The target was a transglycosylase SLT domain-containing protein from Bacillales, possibly a single domain of it. Its binding site combined helical surfaces with the N-terminal segment and a loop bearing a tryptophan.

Target sequence: MGVPANWTAGLTELVGRESSWNPSAKNPNSTAHGYAQFLNATRSSYEKKTGLNYSNPVHQLVMMAQYVKDRYGTPEKALAFWDKNKWY

The starting design was a 64-residue minibinder that met the site mainly through two helices: SPPFSFDNGASQAKARPAFLALMNKHQAIADAEKKGTLTISQLLEVAENVHRDFMEWIEREEAQ

Co-folded model of the target and the binder:
Amino acid sequence: MGVPANWTAGLTELVGRESSWNPSAKNPNSTAHGYAQFLNATRSSYEKKTGLNYSNPVHQLVMMAQYVKDRYGTPEKALAFWDKNKWY
Amino acid sequence: SPPFSFDNGASQAKARPAFLALMNKHQAIADAEKKGTLTISQLLEVAENVHRDFMEWIEREEAQ
């Protein structure tokens, strides 16, 4: 199942919070990298679920959208969680 | 003006509207083709177009 067409603003904000829009972003203290800053466990889970490859920044954006839908329902809820906890 | 770098707050301030504009542009094209919720294949197409154009935008900013 896909995601609603009206998610562009919320996902843009989340990418900014996670990677500052830098597709090459790396967290030196963890396995987090790329647009979505997935840790290895989340990466493996969503590669299995979606059939996509997280090494591809294009796939990272799609996998991030699926993660947000699955976990929070909407980008607004994901952003609210992030603002409180500084992760998602 | 200072060189573009993702570690630079002024550069991040430019990247935000550039990324958002590309997201809105390519989402609108896909939405015009099929109204409502996008499929995974449509999301991949949108993401591919956004990333490609954003990388071109980054290259232009880095060359200035």
């Amino acid at each position: 199942m896909g995601v609603p067409a009206n998610w562009t603003a919320g996902l843009t904000e989340l990418v900014g919070r996670e990677s500052s829009w830098n597709p090459s972003a790396k967290n030196p203290n963890s396995t987090a990298h790329g647009y979505a800053q997935f840790l290895n466990a989340t990466r493996s889970s969503y590669e299995k679920k979606t059939g996509l490859n997280y090494s591809n920044p294009v796939h990272q954006l799609v996998m991030m959208a699926q993660y947000v839908k699955d976990r929070y329902g909407t980008p607004e809820k994901a952003l609210a969680f992030w603002d409180k906890n500084k992760w998602y | 003006s200072p060189p573009f770098s993702f570690d630079n707050g002024a550069s991040q301030a430019k990247a935000r509207p550039a990324f958002l504009a590309l997201m809105n542009k390519h989402q609108a094209i896909a939405d015009a083709e099929k109204k409502g919720t996008l499929t995974i294949s449509q999301l991949l197409e949108v993401a591919e177009n956004v990333h490609r154009d954003f990388m071109e935008w980054i290259e232009r900013e880095e060359a200035q």

All structures and binding outcomes here were predicted from models of the complex, and none was measured.

The first mutant combined F6L, R16H and E48F. Binder Phe6 had rested on target Trp21, Asn22 and Pro23, Arg16 had touched target Trp21 and formed a salt bridge with Glu13, and Glu48 had met target Val58. We would expect far weaker binding than from the starting design. No reliable pose emerged. Losing the salt bridge may have contributed, since histidine is short and mostly uncharged.

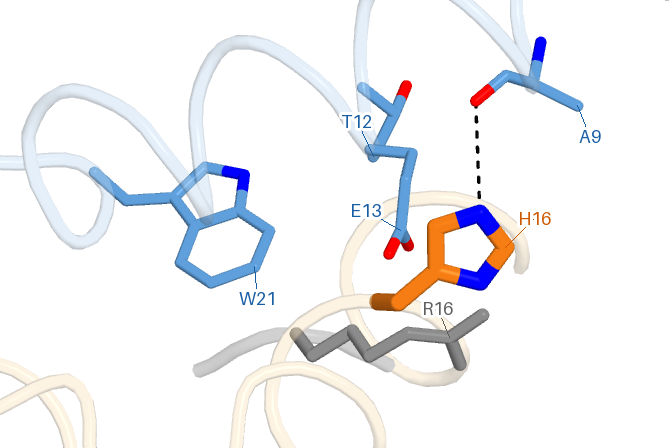
R16H is shown with target Ala9, Thr12, Glu13 and Trp21, with the old side chain gray, the new one orange and target residues blue. In every panel, a dashed line is a polar contact in that particular model; the description keeps to bonds found in a majority of the models.

Q12W, F19N and N24S altered the binder's first helix. Gln12 had touched target Ser20, Phe19 had nestled among target Thr12, Trp21, Tyr35 and Leu61, and Asn24 had hydrogen-bonded to target Thr8. Predicted affinity declined steeply. In a shifted pose, Trp12 hydrogen-bonded to target Glu13 and met Gly16, Arg17 and Trp21, while the binder's Asn19 and Ser24 made no lasting contact. A small polar residue probably could not fill the space Phe19 had occupied.

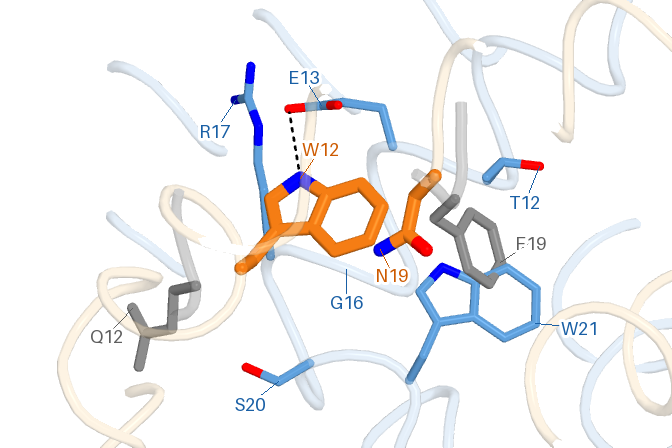
Q12W and F19N are shown with target Thr12, Glu13, Gly16, Arg17, Ser20 and Trp21, the old binder overlaid on the new pose.

M23H replaced a first-helix methionine that lay against target Thr8. Compared with the best design so far, still the start, it lost heavily on predicted affinity. The binder could not be placed with confidence, perhaps because a rigid, polar ring fitted poorly where a flexible, nonpolar chain had been.

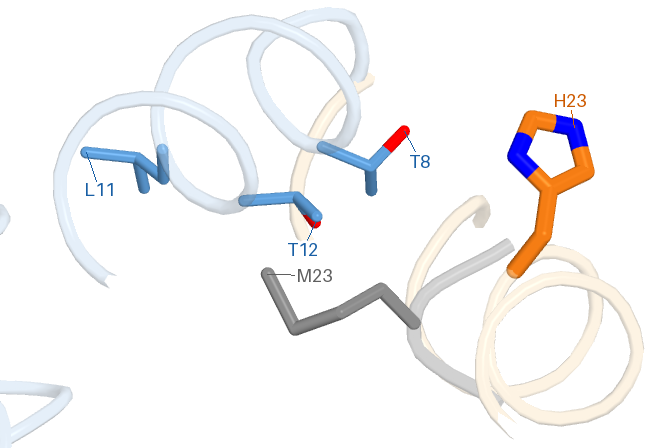
M23H is overlaid on the earlier pose beside target Thr8, Leu11 and Thr12.

F6H changed the binder loop residue that covered target Trp21, Asn22 and Pro23. This mutant was predicted to grip the target about as well as before. His6 held no steady contact, suggesting that the phenylalanine's packing was dispensable. Ties such as this were not carried forward.

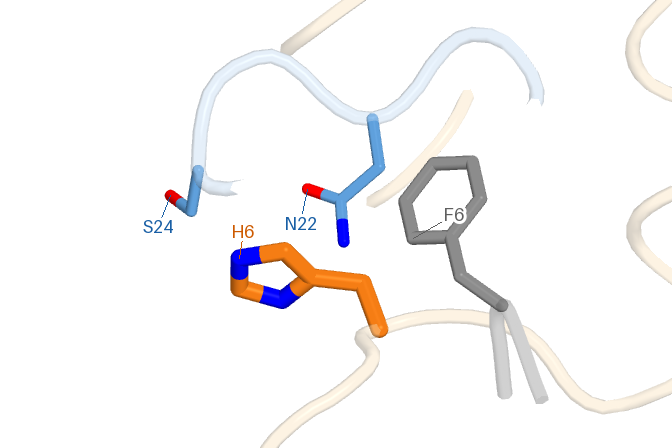
F6H is shown with target Asn22 and Ser24, the old binder overlaid on the new pose.

F19L came with two loop replacements, G36W and T39L. Phe19 had filled the space by target Trp21 and Tyr35, Gly36 had grazed target Ala5, and Thr39 had lacked a regular partner. The mutant was modelled as a much worse binder, with no dependable pose. Leucine may have underfilled the space, but a bulky replacement for glycine could also have strained the loop.

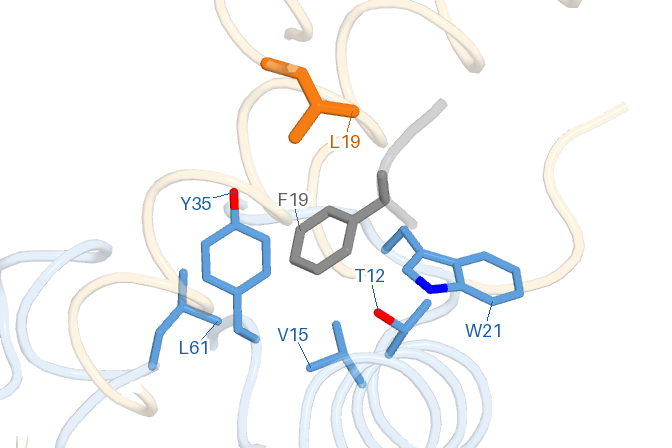
F19L is overlaid on the earlier pose beside target Thr12, Val15, Trp21, Tyr35 and Leu61.

Next came L38I, L44Q and H51M. Leu38 had shared a backbone hydrogen bond with target Val3, and Leu44 had touched target Leu52 and Val62. His51 had sat among target Pro23, Tyr35, Pro57 and Val58, hydrogen-bonding to the tyrosine. Binding was expected to be weaker. Ile38 kept the backbone bond, but Gln44 lost target Leu52, and Met51 packed in much the same place without histidine's hydrogen bond. Either loss could have mattered.

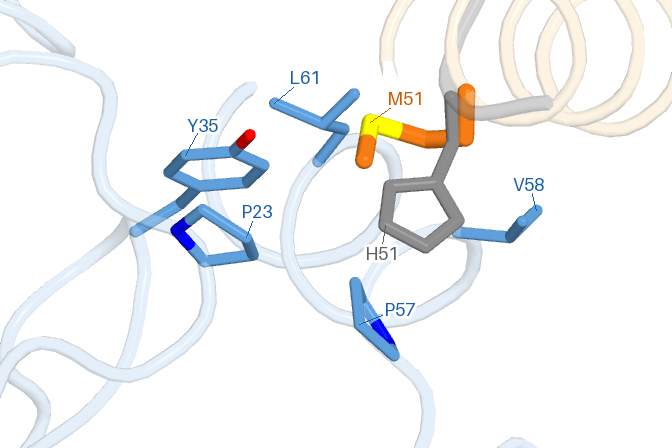
H51M is shown with target Pro23, Tyr35, Pro57, Val58 and Leu61.

R16H was then made alone, replacing the arginine that engaged target Glu13 and Trp21. Computed affinity fell sharply. His16 held neither partner, the pose shifted, and binder Phe6 and Gln12 lost contacts too. Arginine's reach and positive charge apparently helped anchor this end of the helix.

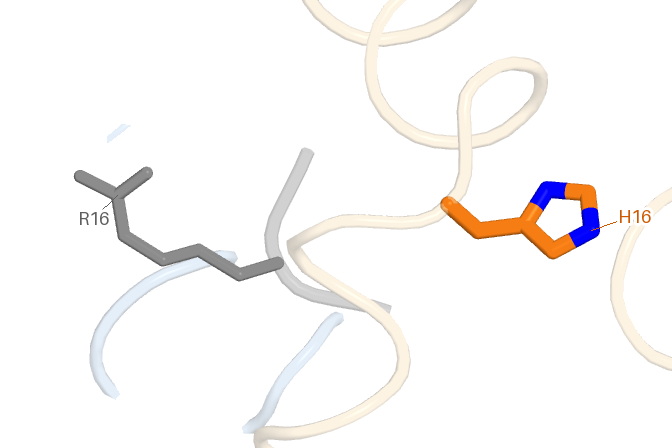
R16H is shown with the old binder overlaid on the new pose and no target residue near enough to draw.

Another mutant joined F6Y, L38I and A47S. Phe6 had covered the target's tryptophan loop, Leu38 had bonded to target Val3, and Ala47 had faced target Val58 and Leu61. Against the best design so far, it lost badly on predicted affinity, and its placement was uncertain. Serine's hydroxyl may have been unwelcome between hydrophobic side chains, though A47S was never tested alone.

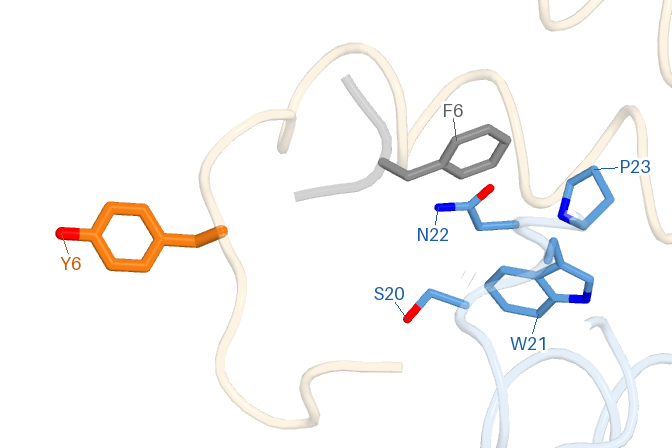
F6Y is overlaid on the earlier pose beside target Ser20, Trp21, Asn22 and Pro23.

L20K introduced a charge where the first helix touched target Ala9 and Thr12. The modelled grip stayed about the same. Lys20 retained target Thr12, and binder Met23 gained target Leu11. Lysine's hydrocarbon stem probably stood in for part of the leucine.

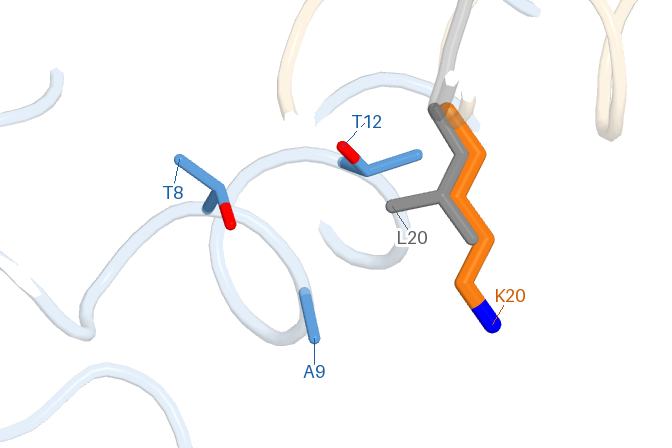
L20K is shown with target Thr8, Ala9 and Thr12.

R16Y, F19I and F54Y each replaced a binder residue that leaned on target Trp21. The mutant was predicted to be a far poorer binder and had no trustworthy pose. Tyrosine could not reproduce the salt bridge to target Glu13, and β-branched isoleucine may have been a poor substitute for a flat ring, but the effects could not be separated.

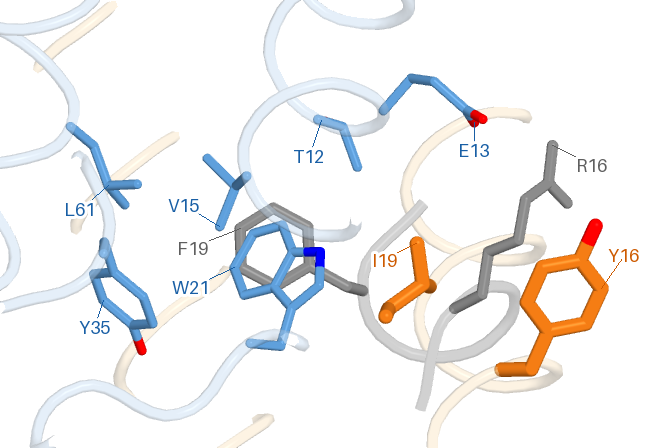
F19I and R16Y are shown with target Thr12, Glu13, Val15, Trp21, Tyr35 and Leu61.

L20P returned to the leucine beside target Ala9 and Thr12. We would expect much weaker binding from this mutant. It adopted a different pose, in which Pro20 had no stable partner. Since lysine had been tolerated, the likely cause was distortion of the helix by proline, which lacks a backbone amide hydrogen.

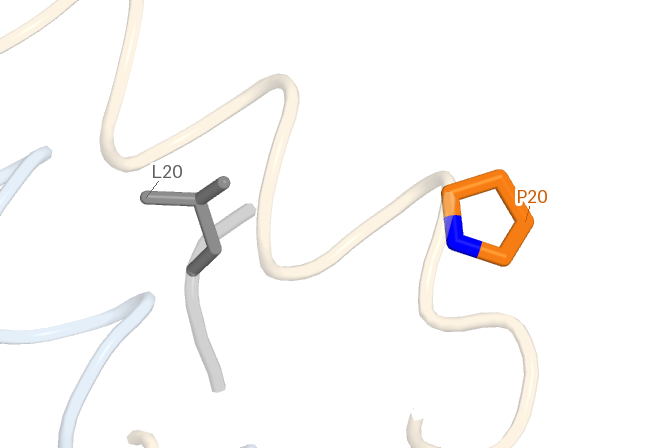
L20P is shown with the old binder overlaid on the new pose and no target residue within drawing range.

N24Y replaced the asparagine that hydrogen-bonded to target Thr8. Predicted affinity held roughly steady. Tyr24 lay against the same threonine, so either packing compensated or the hydrogen bond had been worth little.

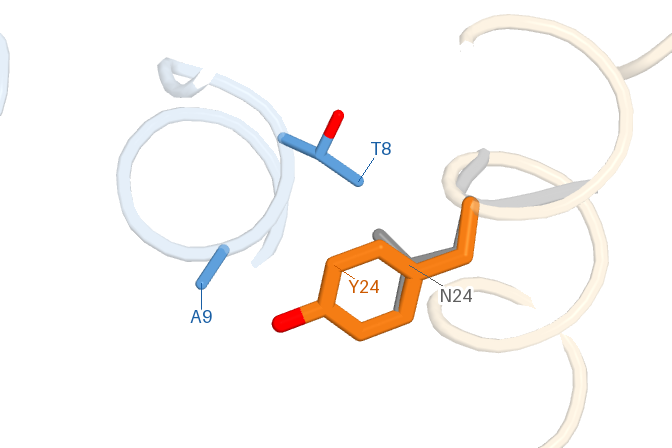
N24Y is shown with target Thr8 and Ala9.

Q27L, L44D and I58W followed. Gln27 had touched target Ala5 and Thr8, Leu44 had met target Leu52 and Val62, and Ile58 had brushed target Pro23. This mutant lost to the best design so far on computed affinity. Leu27 kept the glutamine's partners and Trp58 reached target Asn22, but Asp44 only skimmed the target. As with the mutant containing L44Q, a polar residue facing a hydrophobic patch was a plausible cause.

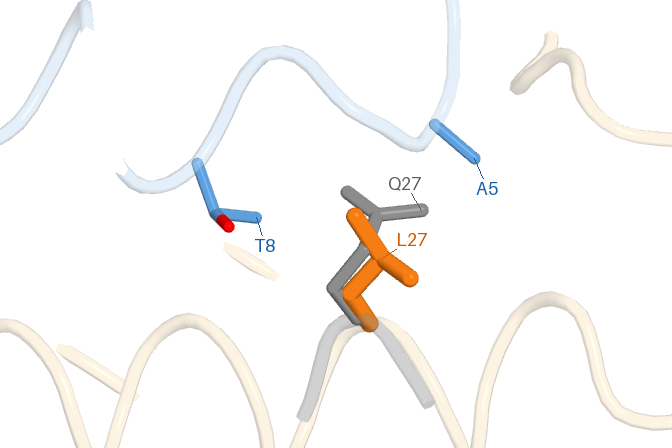
Q27L is shown with target Ala5 and Thr8.

I40V shortened a residue at the start of the binder's second helix that touched target Gln66. The predicted grip was essentially unchanged. Val40 only grazed target Val62 and Gln66, suggesting that isoleucine's contact had contributed little.

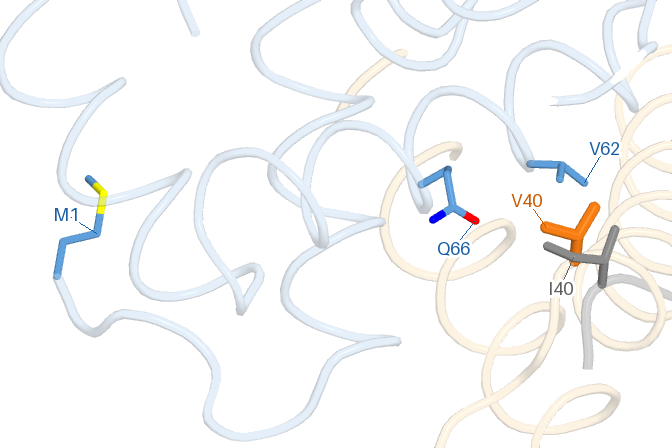
I40V is shown with target Met1, Val62 and Gln66.

L43Y enlarged a second-helix residue seated against target Gly2, Val3 and Val62. The result was a worse binder in the predictions. Tyr43 kept only target Gly2 and the pose shifted, probably because the larger ring did not fit between the valines.

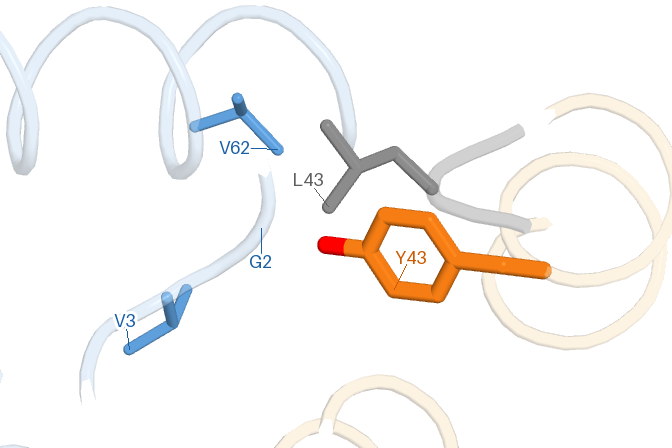
L43Y is shown with target Gly2, Val3 and Val62, the old binder overlaid on the new pose.

R16P again replaced the binder's partner for target Glu13 and Trp21. Expected binding was far weaker, and no convincing pose was found. Proline removed the positive charge, as histidine and tyrosine had, and probably disturbed the helix as well.

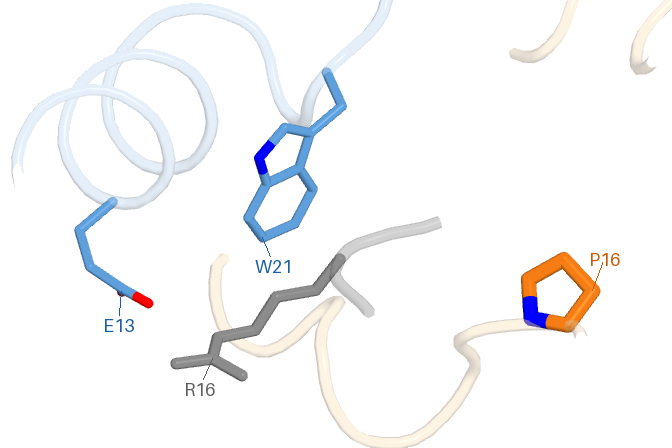
R16P is overlaid on the earlier pose beside target Glu13 and Trp21.

I40F put an aromatic ring in place of the isoleucine beside target Gln66. Predicted affinity improved greatly. Phe40 packed against target Met1, Thr50, Leu52 and Val62, although binder Thr37 and Leu43 gave up contacts near the target's N-terminus. The ring apparently covered a largely nonpolar patch that isoleucine and valine were too short to fill. This mutant became the best design so far.

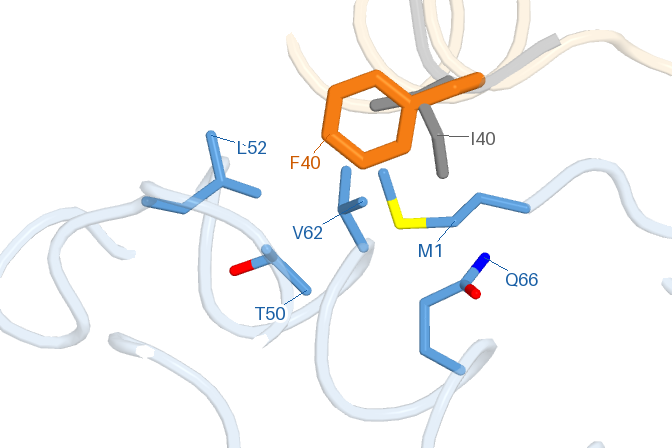
I40F is shown with target Met1, Thr50, Leu52, Val62 and Gln66.

Q12T, M23N and N24Y were made on the I40F background. Gln12 had touched target Ser20, while binder Met23 and Asn24 had both engaged target Thr8. The mutant lost by a wide margin on predicted affinity and could not be positioned reliably. M23N was a reasonable suspect, since N24Y had been tolerated and polar histidine at position 23 had not, but Q12T could not be excluded.

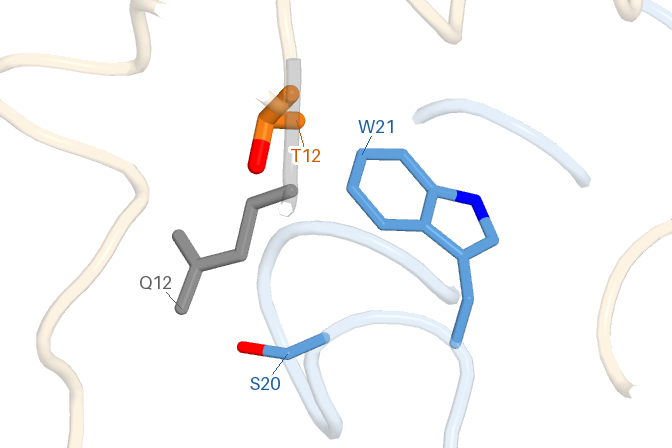
Q12T is shown with target Ser20 and Trp21.

Q27A, K34G and I58V were also added to I40F. Gln27 had rested on target Ala5 and Thr8, the binder's loop residue Lys34 had held no steady contact, and Ile58 had brushed target Pro23. This mutant was predicted to be a better binder, and it was kept. Ala27 barely reached the target, and Gly34 and Val58 had no lasting partners. Elsewhere, binder Gln12 gained a hydrogen bond to target Ser20, and target Pro23 exchanged binder Phe6 for Met55. Contacts at the replaced positions did not explain the gain.

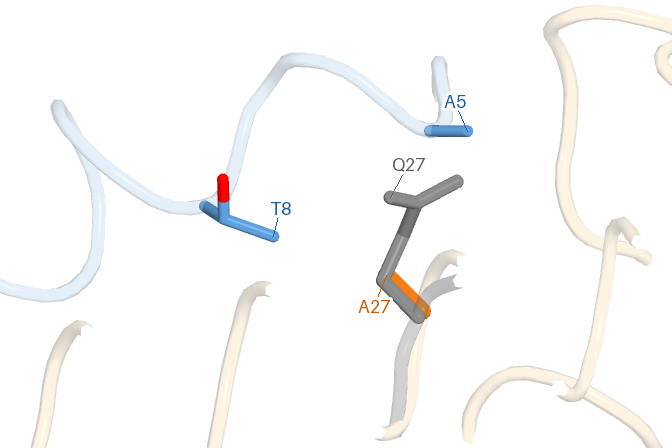
Q27A is shown with target Ala5 and Thr8.

The best design overall carried Q27A, K34G, I40F and I58V. Its interface was modelled with confidence, and it was predicted to bind far better than the start.

Final sequence: SPPFSFDNGASQAKARPAFLALMNKHAAIADAEGKGTLTFSQLLEVAENVHRDFMEWVEREEAQ

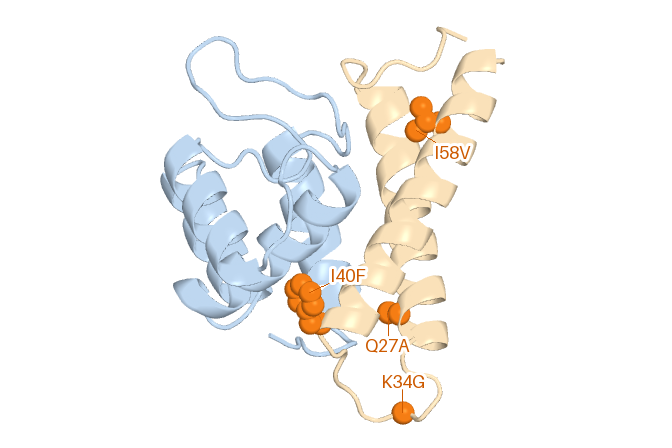
The final complex is shown with the target pale blue, the binder pale orange and side chains that differ from the start as orange spheres.

On the binder's first helix, the predictions favored arginine at position 16 to pair with target Glu13, and flexible, nonpolar methionine at 23 against target Thr8 and Leu11. On the second, they favored phenylalanine at 40 for the patch around target Leu52, and leucine over tyrosine at 43. Combined replacements suggested, less firmly, keeping the binder's aromatic Phe19, hydrophobic Leu44, small Ala47 and hydrogen-bonding His51. Binder positions 6, 20 and 24 each tolerated a quite different side chain. The changes to avoid were proline in the first helix, loss of the charge at 16, extra bulk at 43, polar residues at 23 and, probably, polar residues at 19, 44 and 47.